The starting design is a nanobody of 116 residues, directed at a beta/gamma crystallin domain-containing protein from Streptomyces. All structures and outcomes described here are computed predictions, and none has been tested in the laboratory.

Target sequence: MTSAALLTSLSLGATSASAINGVDCGPAEFLKLQVHDGAWGFEWCFANAGEYPFATILWATKIETGNNRVQWFGDGRWQPAQPIEKWTTFTWPNYPGGVRIDRIRIL

Starting nanobody sequence: QVQLVESGGGLVRTGGSLRLSCAASGSISGRKYFKWYRQAPGLQREWIATIAGRVAPLYASSVEGRFTGSRENEETVYLYLNNLEPEDTAVYYCEVRVSSLERSYWGQGTQVTVSS

Here is the predicted structure of the unmutated complex.
Amino acid sequence: MTSAALLTSLSLGATSASAINGVDCGPAEFLKLQVHDGAWGFEWCFANAGEYPFATILWATKIETGNNRVQWFGDGRWQPAQPIEKWTTFTWPNYPGGVRIDRIRIL
Amino acid sequence: QVQLVESGGGLVRTGGSLRLSCAASGSISGRKYFKWYRQAPGLQREWIATIAGRVAPLYASSVEGRFTGSRENEETVYLYLNNLEPEDTAVYYCEVRVSSLERSYWGQGTQVTVSS
């Protein structure tokens, strides 16, 4: 009698192609961050599931999730615990200069 | 009249390298950030990099690890193309955006051709 465990090994998908990546900010379905480095404000945009580490200190003032569920890494943790849902504009009203963001995650 | 001048394109072999430059001329006030695009014949223009502020550039996945952007000053950026492949053959365009204006300025492009 063959074990059912053998069936799970046949589900090798091409999941390696799903890594989070930068994209141009035109389309609304992409994750869009409004960020700054203290002097310069700009937009970073992302697609596909995964984690993207920022090599430089950035502050985020707005997240627009588009067709993505999103968390950010700051203060040593992924936030918020319940991910920001698709098609959501998220801001920090108590922090007009934004919050430090070390990584972004699309789920 | 404001103009962007891309330069540095050329013919190289597979595995070769080029440095593209983009220089904005004319009177453009305000903080500027630059985007690089490329377009092969018959295809849509593809965004490949954004160079803004003093932070590391953001790259499209198709070029990350092989292309490196840098800013020389407020008016000039570079794009270093390494480990070039035939599929990198395209006209490369630079766009400058000014944060205080809702306007983009584009150059005429510089041709990059990668032979096998």

Residues are numbered sequentially along each chain, without an antibody numbering scheme. The nanobody lays its CDR2 across the target strand that runs from Gly41 to Phe46. Binder Thr50 rests against target Trp44, Ala52 against Phe42, and Val55 and Leu58 against largely hydrophobic patches on either side of Trp44. Binder Arg54 makes a salt bridge and a backbone hydrogen bond with target Asp37, and the backbone of Ala56 bonds to target Thr56.

At one edge, target Asp24 forms a salt bridge with the binder's Lys35 and a hydrogen bond with its Tyr37, while framework residues Trp47 and Ser61 cover the target loop from Asn21 to Asp24. At the other edge, binder Arg31, Arg71 and Glu74 gather around target Trp40. Each design below makes one substitution in the parent, meaning the best design up to that point.

## Design 1: Position 50

The first substitution is threonine 50 to histidine, in CDR2. The threonine lies against target Trp44 without hydrogen bonding to it.

The design comes out far ahead in the prediction and becomes the parent. His50 keeps the contact with Trp44 and adds a hydrogen bond to it. Binder Tyr33 also joins the interface, touching target Trp40 and Phe42 and bonding to the backbone of Gly41. Histidine offers a flat ring with polar nitrogens, which probably suits a site where an aromatic side chain lies beside exposed strand backbone.

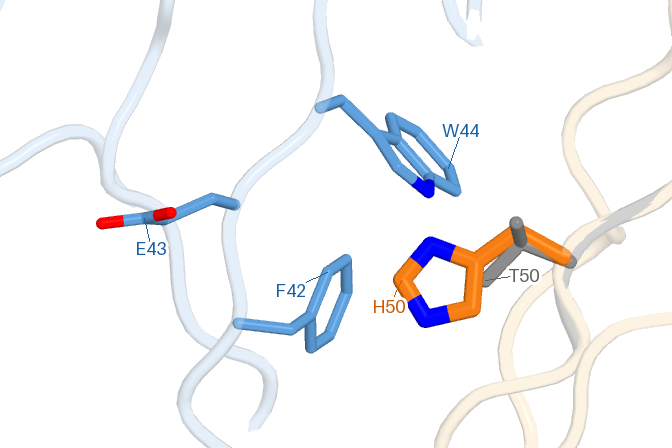
Threonine 50 to histidine near target Phe42, Glu43 and Trp44, with the old binder laid onto the new pose, the old side chain in gray, the new one in orange and target residues in blue. These views use one predicted model apiece and draw its polar contacts as dashes; a bond that most other predictions lack is treated as absent in the text.

## Design 2: Position 58

Leucine 58 to phenylalanine alters a CDR2 residue that nestles among target Gly22, Trp44, Phe46 and Tyr52.

The modelled interaction gets much weaker, and the parent stays. No reliable placement of the binder emerges, so there are no new contacts to read. Although phenylalanine is also hydrophobic, its ring is larger and more rigid, and it may not fit the space that leucine fills.

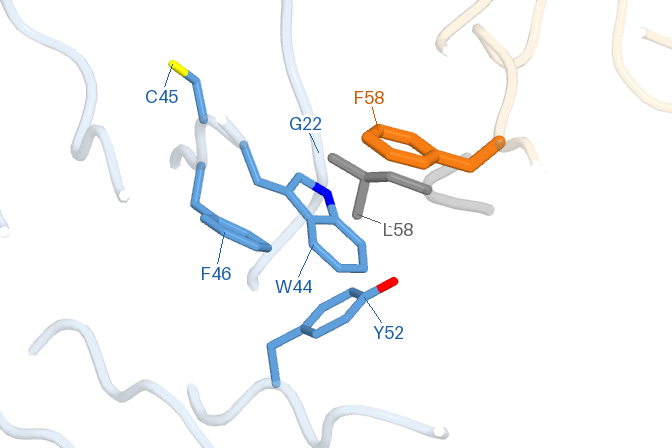
Leucine 58 to phenylalanine, with target Gly22, Trp44, Cys45, Phe46 and Tyr52.

## Design 3: Position 59

Next door, tyrosine 59 to glutamate replaces a residue that only grazes target Gly22.

This design underperforms badly in silico, and the way it docks is left uncertain. So faint a contact does not explain the loss. The tyrosine may support the binder's own structure around Leu58, a role that a flexible, charged side chain would fill poorly.

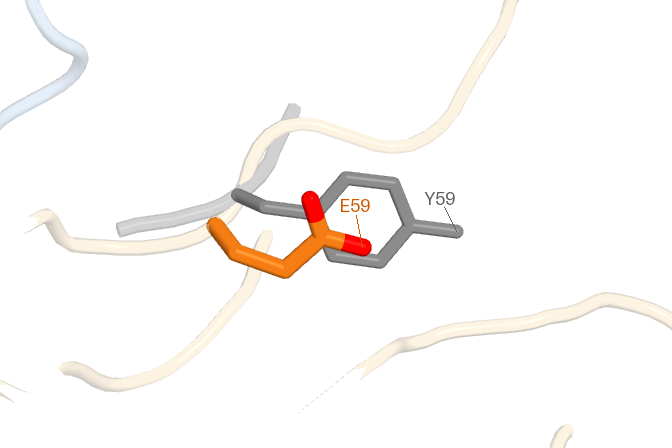
Tyrosine 59 to glutamate, with no target residue near enough to be drawn.

## Design 4: Position 53

Glycine 53 to aspartate adds a charged side chain to CDR2, at a point of only marginal contact with target Trp40.

The prediction puts the variant far behind the parent and gives no dependable arrangement of the complex. Glycine needs little room and allows backbone angles that other residues resist, and either property could matter in this loop. A negative charge may also be unwelcome near target Asp37.

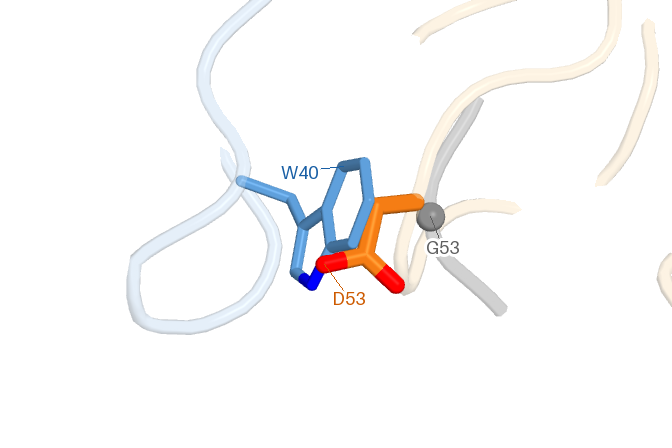
Glycine 53 to aspartate beside target Trp40, with the variant laid onto the earlier design's pose.

## Design 5: Position 55

The substitution here is valine 55 to histidine. In the parent, this CDR2 valine fits against target Asp37, Phe42, Trp44 and Thr56.

Predicted binding weakens sharply, and the binder finds no trustworthy position. Valine is compact and nonpolar, so a larger, polar ring probably crowds this site. A residue that helps at position 50 need not help elsewhere, even beside the same target tryptophan.

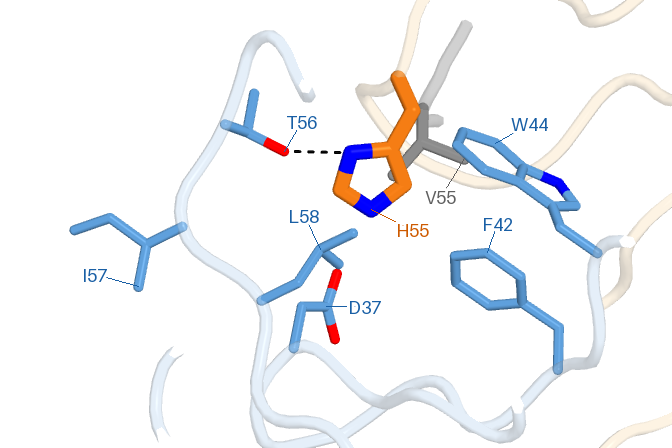
Valine 55 to histidine, with target Asp37, Phe42, Trp44, Thr56, Ile57 and Leu58.

## Design 6: Position 50

Histidine 50 to isoleucine puts a purely hydrophobic side chain where the parent both touches target Trp44 and hydrogen bonds to it.

In silico, the design falls well short of the parent. Ile50 still touches Trp44 but cannot make the hydrogen bond. Binder Tyr33 loses its contact with target Trp40 and its bond to Gly41, although Arg54 gains a bond to the backbone of target Asp37. Threonine and isoleucine both reach Trp44 and both trail histidine, which suggests that the position needs the ring's shape or polar reach as well as simple contact.

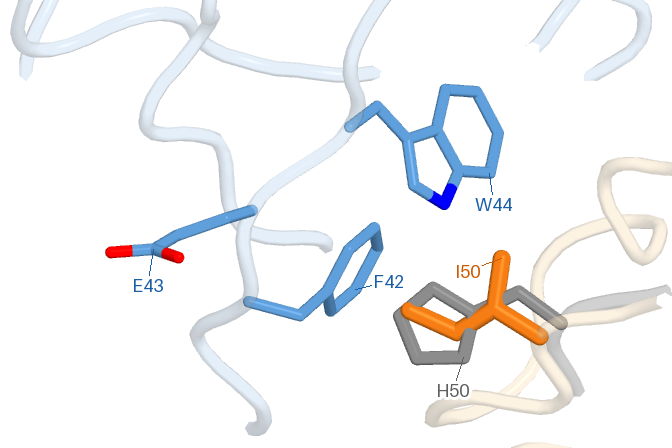
Histidine 50 to isoleucine, with target Phe42, Glu43 and Trp44.

## Design 7: Position 31

Arginine 31 to glutamate reverses a charge in CDR1, where the arginine lies along target Ala39 and Trp40.

The result is a much weaker modelled interaction. Glu31 holds on to Trp40 but not Ala39, and binder Tyr33 and Arg71 both lose touch with Trp40, while His50 picks up target Phe42. Arginine's long, positive side chain is a good partner for a tryptophan ring, and the shorter, negative glutamate probably unsettles the whole group around it.

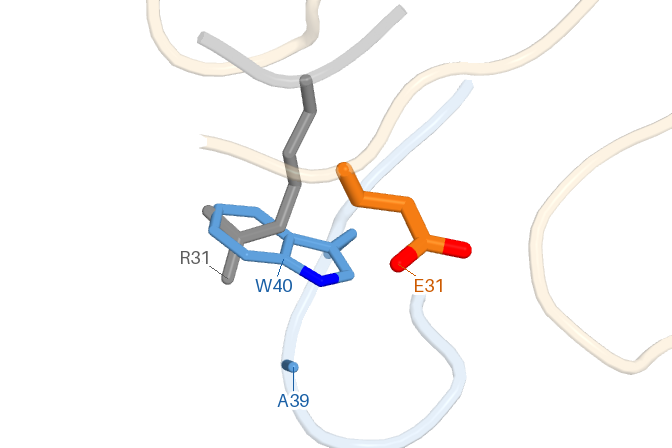
Arginine 31 to glutamate, with target Ala39 and Trp40.

## Design 8: Position 59

Tyrosine 59 to serine puts a small, neutral residue in place of the ring that brushes target Gly22.

The design comes out far behind in the prediction, with no clear docking geometry. Since serine and glutamate both do poorly, added charge cannot be the whole explanation. The shared loss of the aromatic ring is the likelier cause, though the target contacts do not show why.

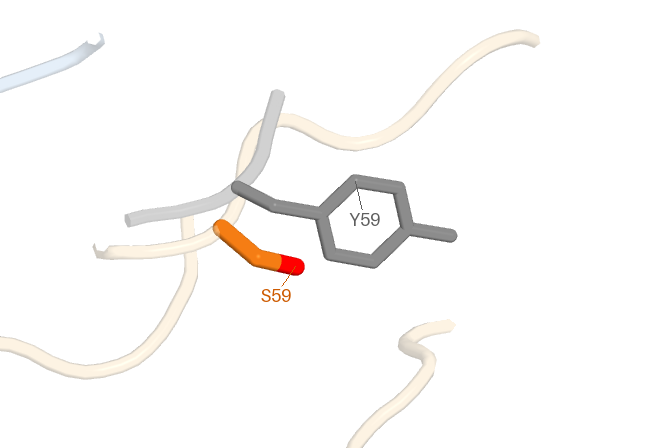
Tyrosine 59 to serine, with no target residue within drawing range.

## Design 9: Position 58

Leucine 58 to glycine removes the side chain that sits among target Gly22, Trp44, Phe46 and Tyr52.

The variant underperforms the parent by a wide margin in silico, and its placement on the target is unresolved. Glycine presumably leaves the aromatic patch uncovered and may loosen the binder's backbone too. Together with the phenylalanine result, this points to a site with a narrow tolerance for size.

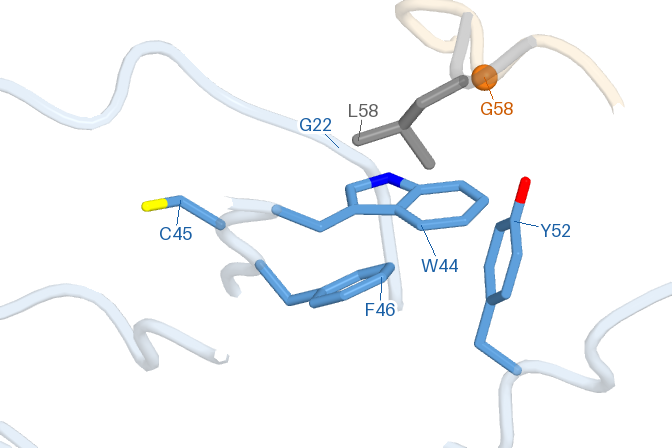
Leucine 58 to glycine, with target Gly22, Trp44, Cys45, Phe46 and Tyr52.

## Design 10: Position 33

Tyrosine 33 to tryptophan enlarges a CDR1 residue that lies against target Trp40, Gly41 and Phe42 and hydrogen bonds to the Gly41 backbone.

The modelled interaction gets weaker, though less drastically than in the preceding designs, and the parent is kept. Trp33 retains the hydrogen bond and the Trp40 contact but no longer lies against Gly41 or Phe42. The bigger ring may be awkward to accommodate so close to the target strand.

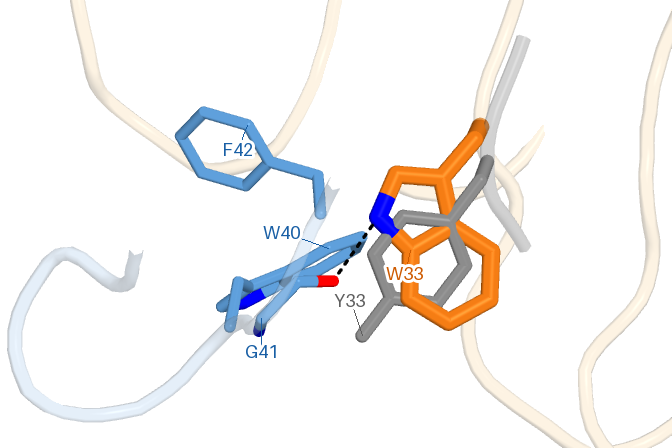
Tyrosine 33 to tryptophan, with target Trp40, Gly41 and Phe42.

## Design 11: Position 33

Tyrosine 33 to asparagine trades the same ring, which spans target Trp40 to Phe42 and bonds to Gly41, for a short amide.

This design outperforms the parent in silico and replaces it, carrying His50 forward along with Asn33. The asparagine keeps only the hydrogen bond to the Gly41 backbone. The ring's other contacts therefore appear dispensable, and their loss is unlikely to explain the tryptophan result. All three residues make the bond, and the smallest does best, perhaps because it does so with the least crowding.

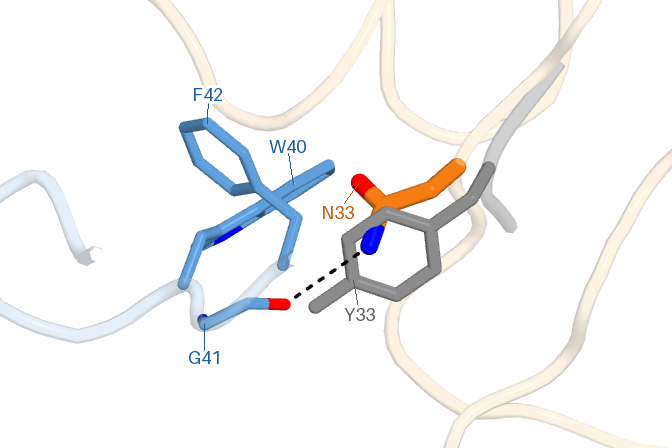
Tyrosine 33 to asparagine, with target Trp40, Gly41 and Phe42.

## Design 12: Position 53

Glycine 53 to asparagine introduces a neutral, polar side chain. In the new parent, the glycine skims target Asp37, Trp40 and Phe42.

The prediction places this design far behind. Asn53 itself only grazes Asp37. Binder Asn33 loses its bond to Gly41, Arg54 its backbone bond to Asp37, and Arg71 its contact with Trp40. A new salt bridge from Arg31 to target Asp37 does not compensate, nor does His50 touching Phe42 and bonding to Trp44. Asparagine is uncharged, so the trouble at this position probably lies in having a side chain at all.

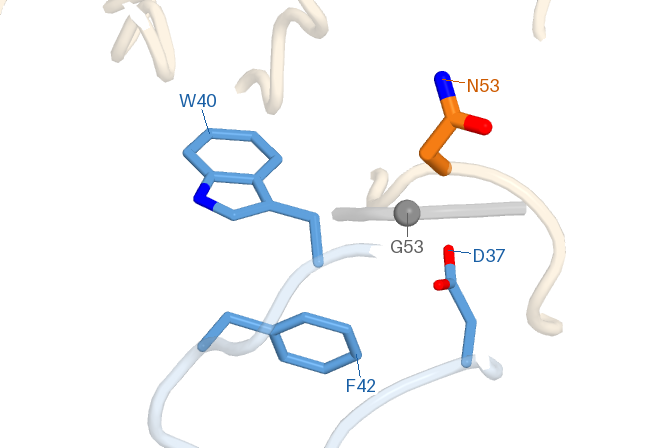
Glycine 53 to asparagine, with target Asp37, Trp40 and Phe42.

## Design 13: Position 35

Lysine 35 to arginine keeps the positive charge of the CDR1 residue that forms a salt bridge with target Asp24.

Conservative as the substitution is, the modelled interaction becomes far weaker. Arg35 makes only glancing contact with target Asp24 and Glu43, and the salt bridge is gone, although His50 gains a hydrogen bond to Trp44. The broad guanidinium group apparently cannot take the place of lysine's compact amine, so geometry seems to matter as well as charge.

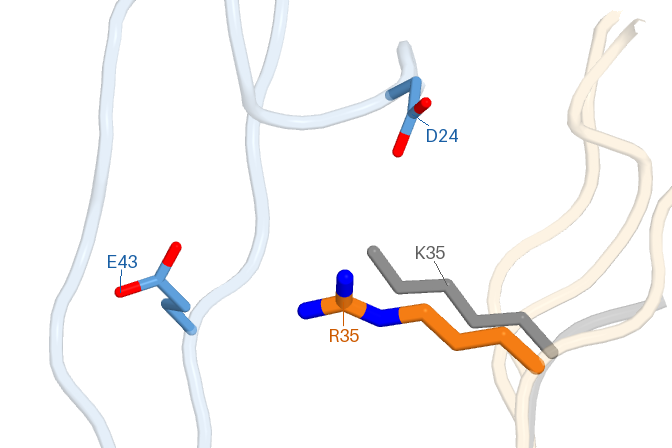
Lysine 35 to arginine, with target Asp24 and Glu43.

## Design 14: Position 53

Glycine 53 to glutamate places a longer acidic side chain where the parent lightly meets target Asp37, Trp40 and Phe42.

The design underperforms heavily in silico. Glu53 makes no lasting contact with the target, Asn33 loses its bond to Gly41, and binder Tyr37 lets go of target Asp24. New contacts appear, from binder Arg31 to Asp37, His50 to Trp44 and Ser99 to Trp40, without rescuing it. Changes this widespread suggest a shift in how the binder sits, consistent with a loop that needs glycine.

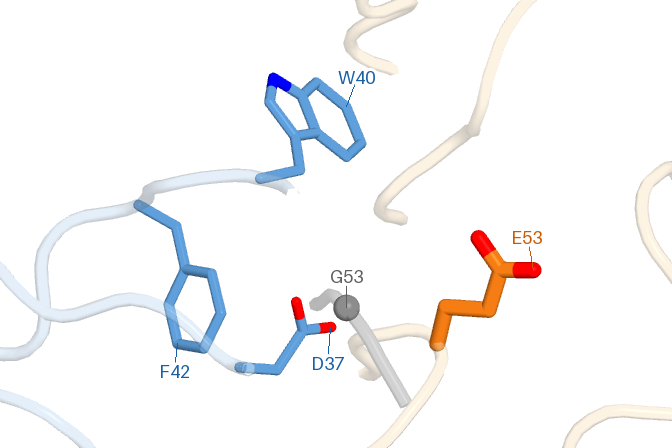
Glycine 53 to glutamate, with target Asp37, Trp40 and Phe42.

## Design 15: Position 57

Proline 57 to aspartate changes a CDR2 residue that has only slight contact with target Trp44.

The variant lands far behind the parent in the prediction, and no settled complex is obtained. The contacts offer little explanation. Proline restricts the backbone, so it may hold its neighbours Ala56 and Leu58 in position against the target.

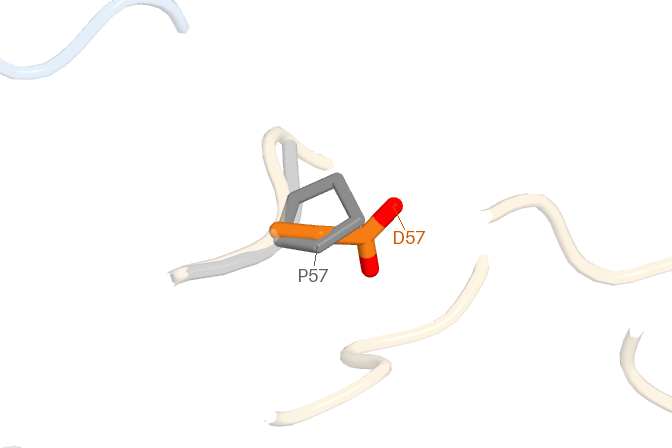
Proline 57 to aspartate, with the variant laid onto the earlier design's pose and no target residue close enough to be drawn.

## Design 16: Position 58

Leucine 58 to alanine shortens the side chain that meets target Gly22, Trp44, Phe46 and Tyr52 to a methyl group.

Computed binding is much weaker, and the binder's position is again in doubt. Alanine lacks glycine's unusual flexibility, so the loss of hydrophobic bulk is the simplest explanation for both. Leucine seems to fill a space for which these residues are too small and phenylalanine is too large or wrongly shaped.

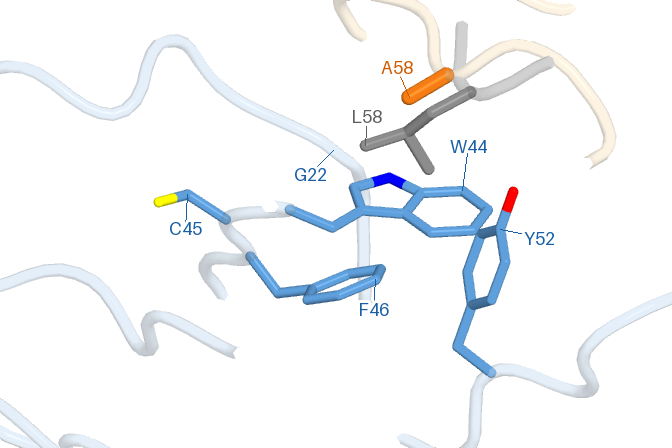
Leucine 58 to alanine, with target Gly22, Trp44, Cys45, Phe46 and Tyr52.

## What the target asks of a binder

The best design overall is design 11, which combines threonine 50 to histidine with tyrosine 33 to asparagine. It comes out far ahead of the starting design in the prediction, and its interface is modelled with confidence.

Final nanobody sequence: QVQLVESGGGLVRTGGSLRLSCAASGSISGRKNFKWYRQAPGLQREWIAHIAGRVAPLYASSVEGRFTGSRENEETVYLYLNNLEPEDTAVYYCEVRVSSLERSYWGQGTQVTVSS

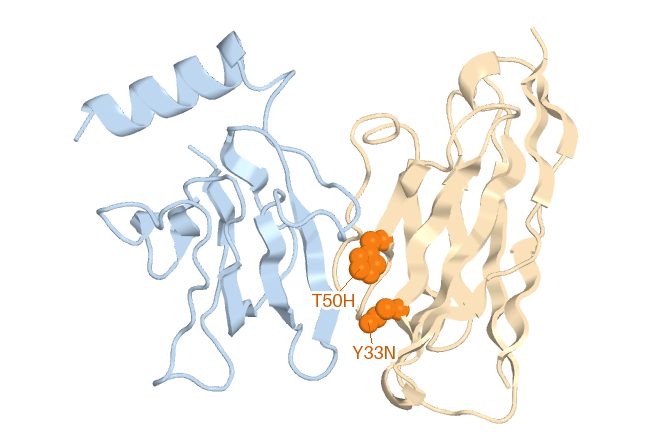
The whole final complex, with the target in pale blue, the binder in pale orange and the side chains that differ from the start as orange spheres.

The predictions favor a binder that covers the target's aromatic residues closely while hydrogen bonding to the neighbouring backbone. Histidine at binder position 50 does both: in the final complex it rests on target Trp44, and its hydrogen bond goes to the backbone of Glu43. A small amide at 33 bonds to target Gly41. Leucine at 58 suits the patch formed by target Trp44, Phe46 and Tyr52, and compact valine at 55 suits the one around Phe42 and Thr56. At the edges, the predictions favor lysine at 35 for target Asp24 and arginine at 31 for target Trp40.

They disfavor bulkier rings at 33, 55 and 58, a shortened side chain at 58, a purely hydrophobic one at 50, an acid at 31 and even arginine at 35. They also favor leaving binder Gly53, Pro57 and Tyr59 alone. These residues hardly meet the target, yet every replacement tried is predicted to weaken binding greatly, probably because they shape the CDR2 segment that carries much of the interface.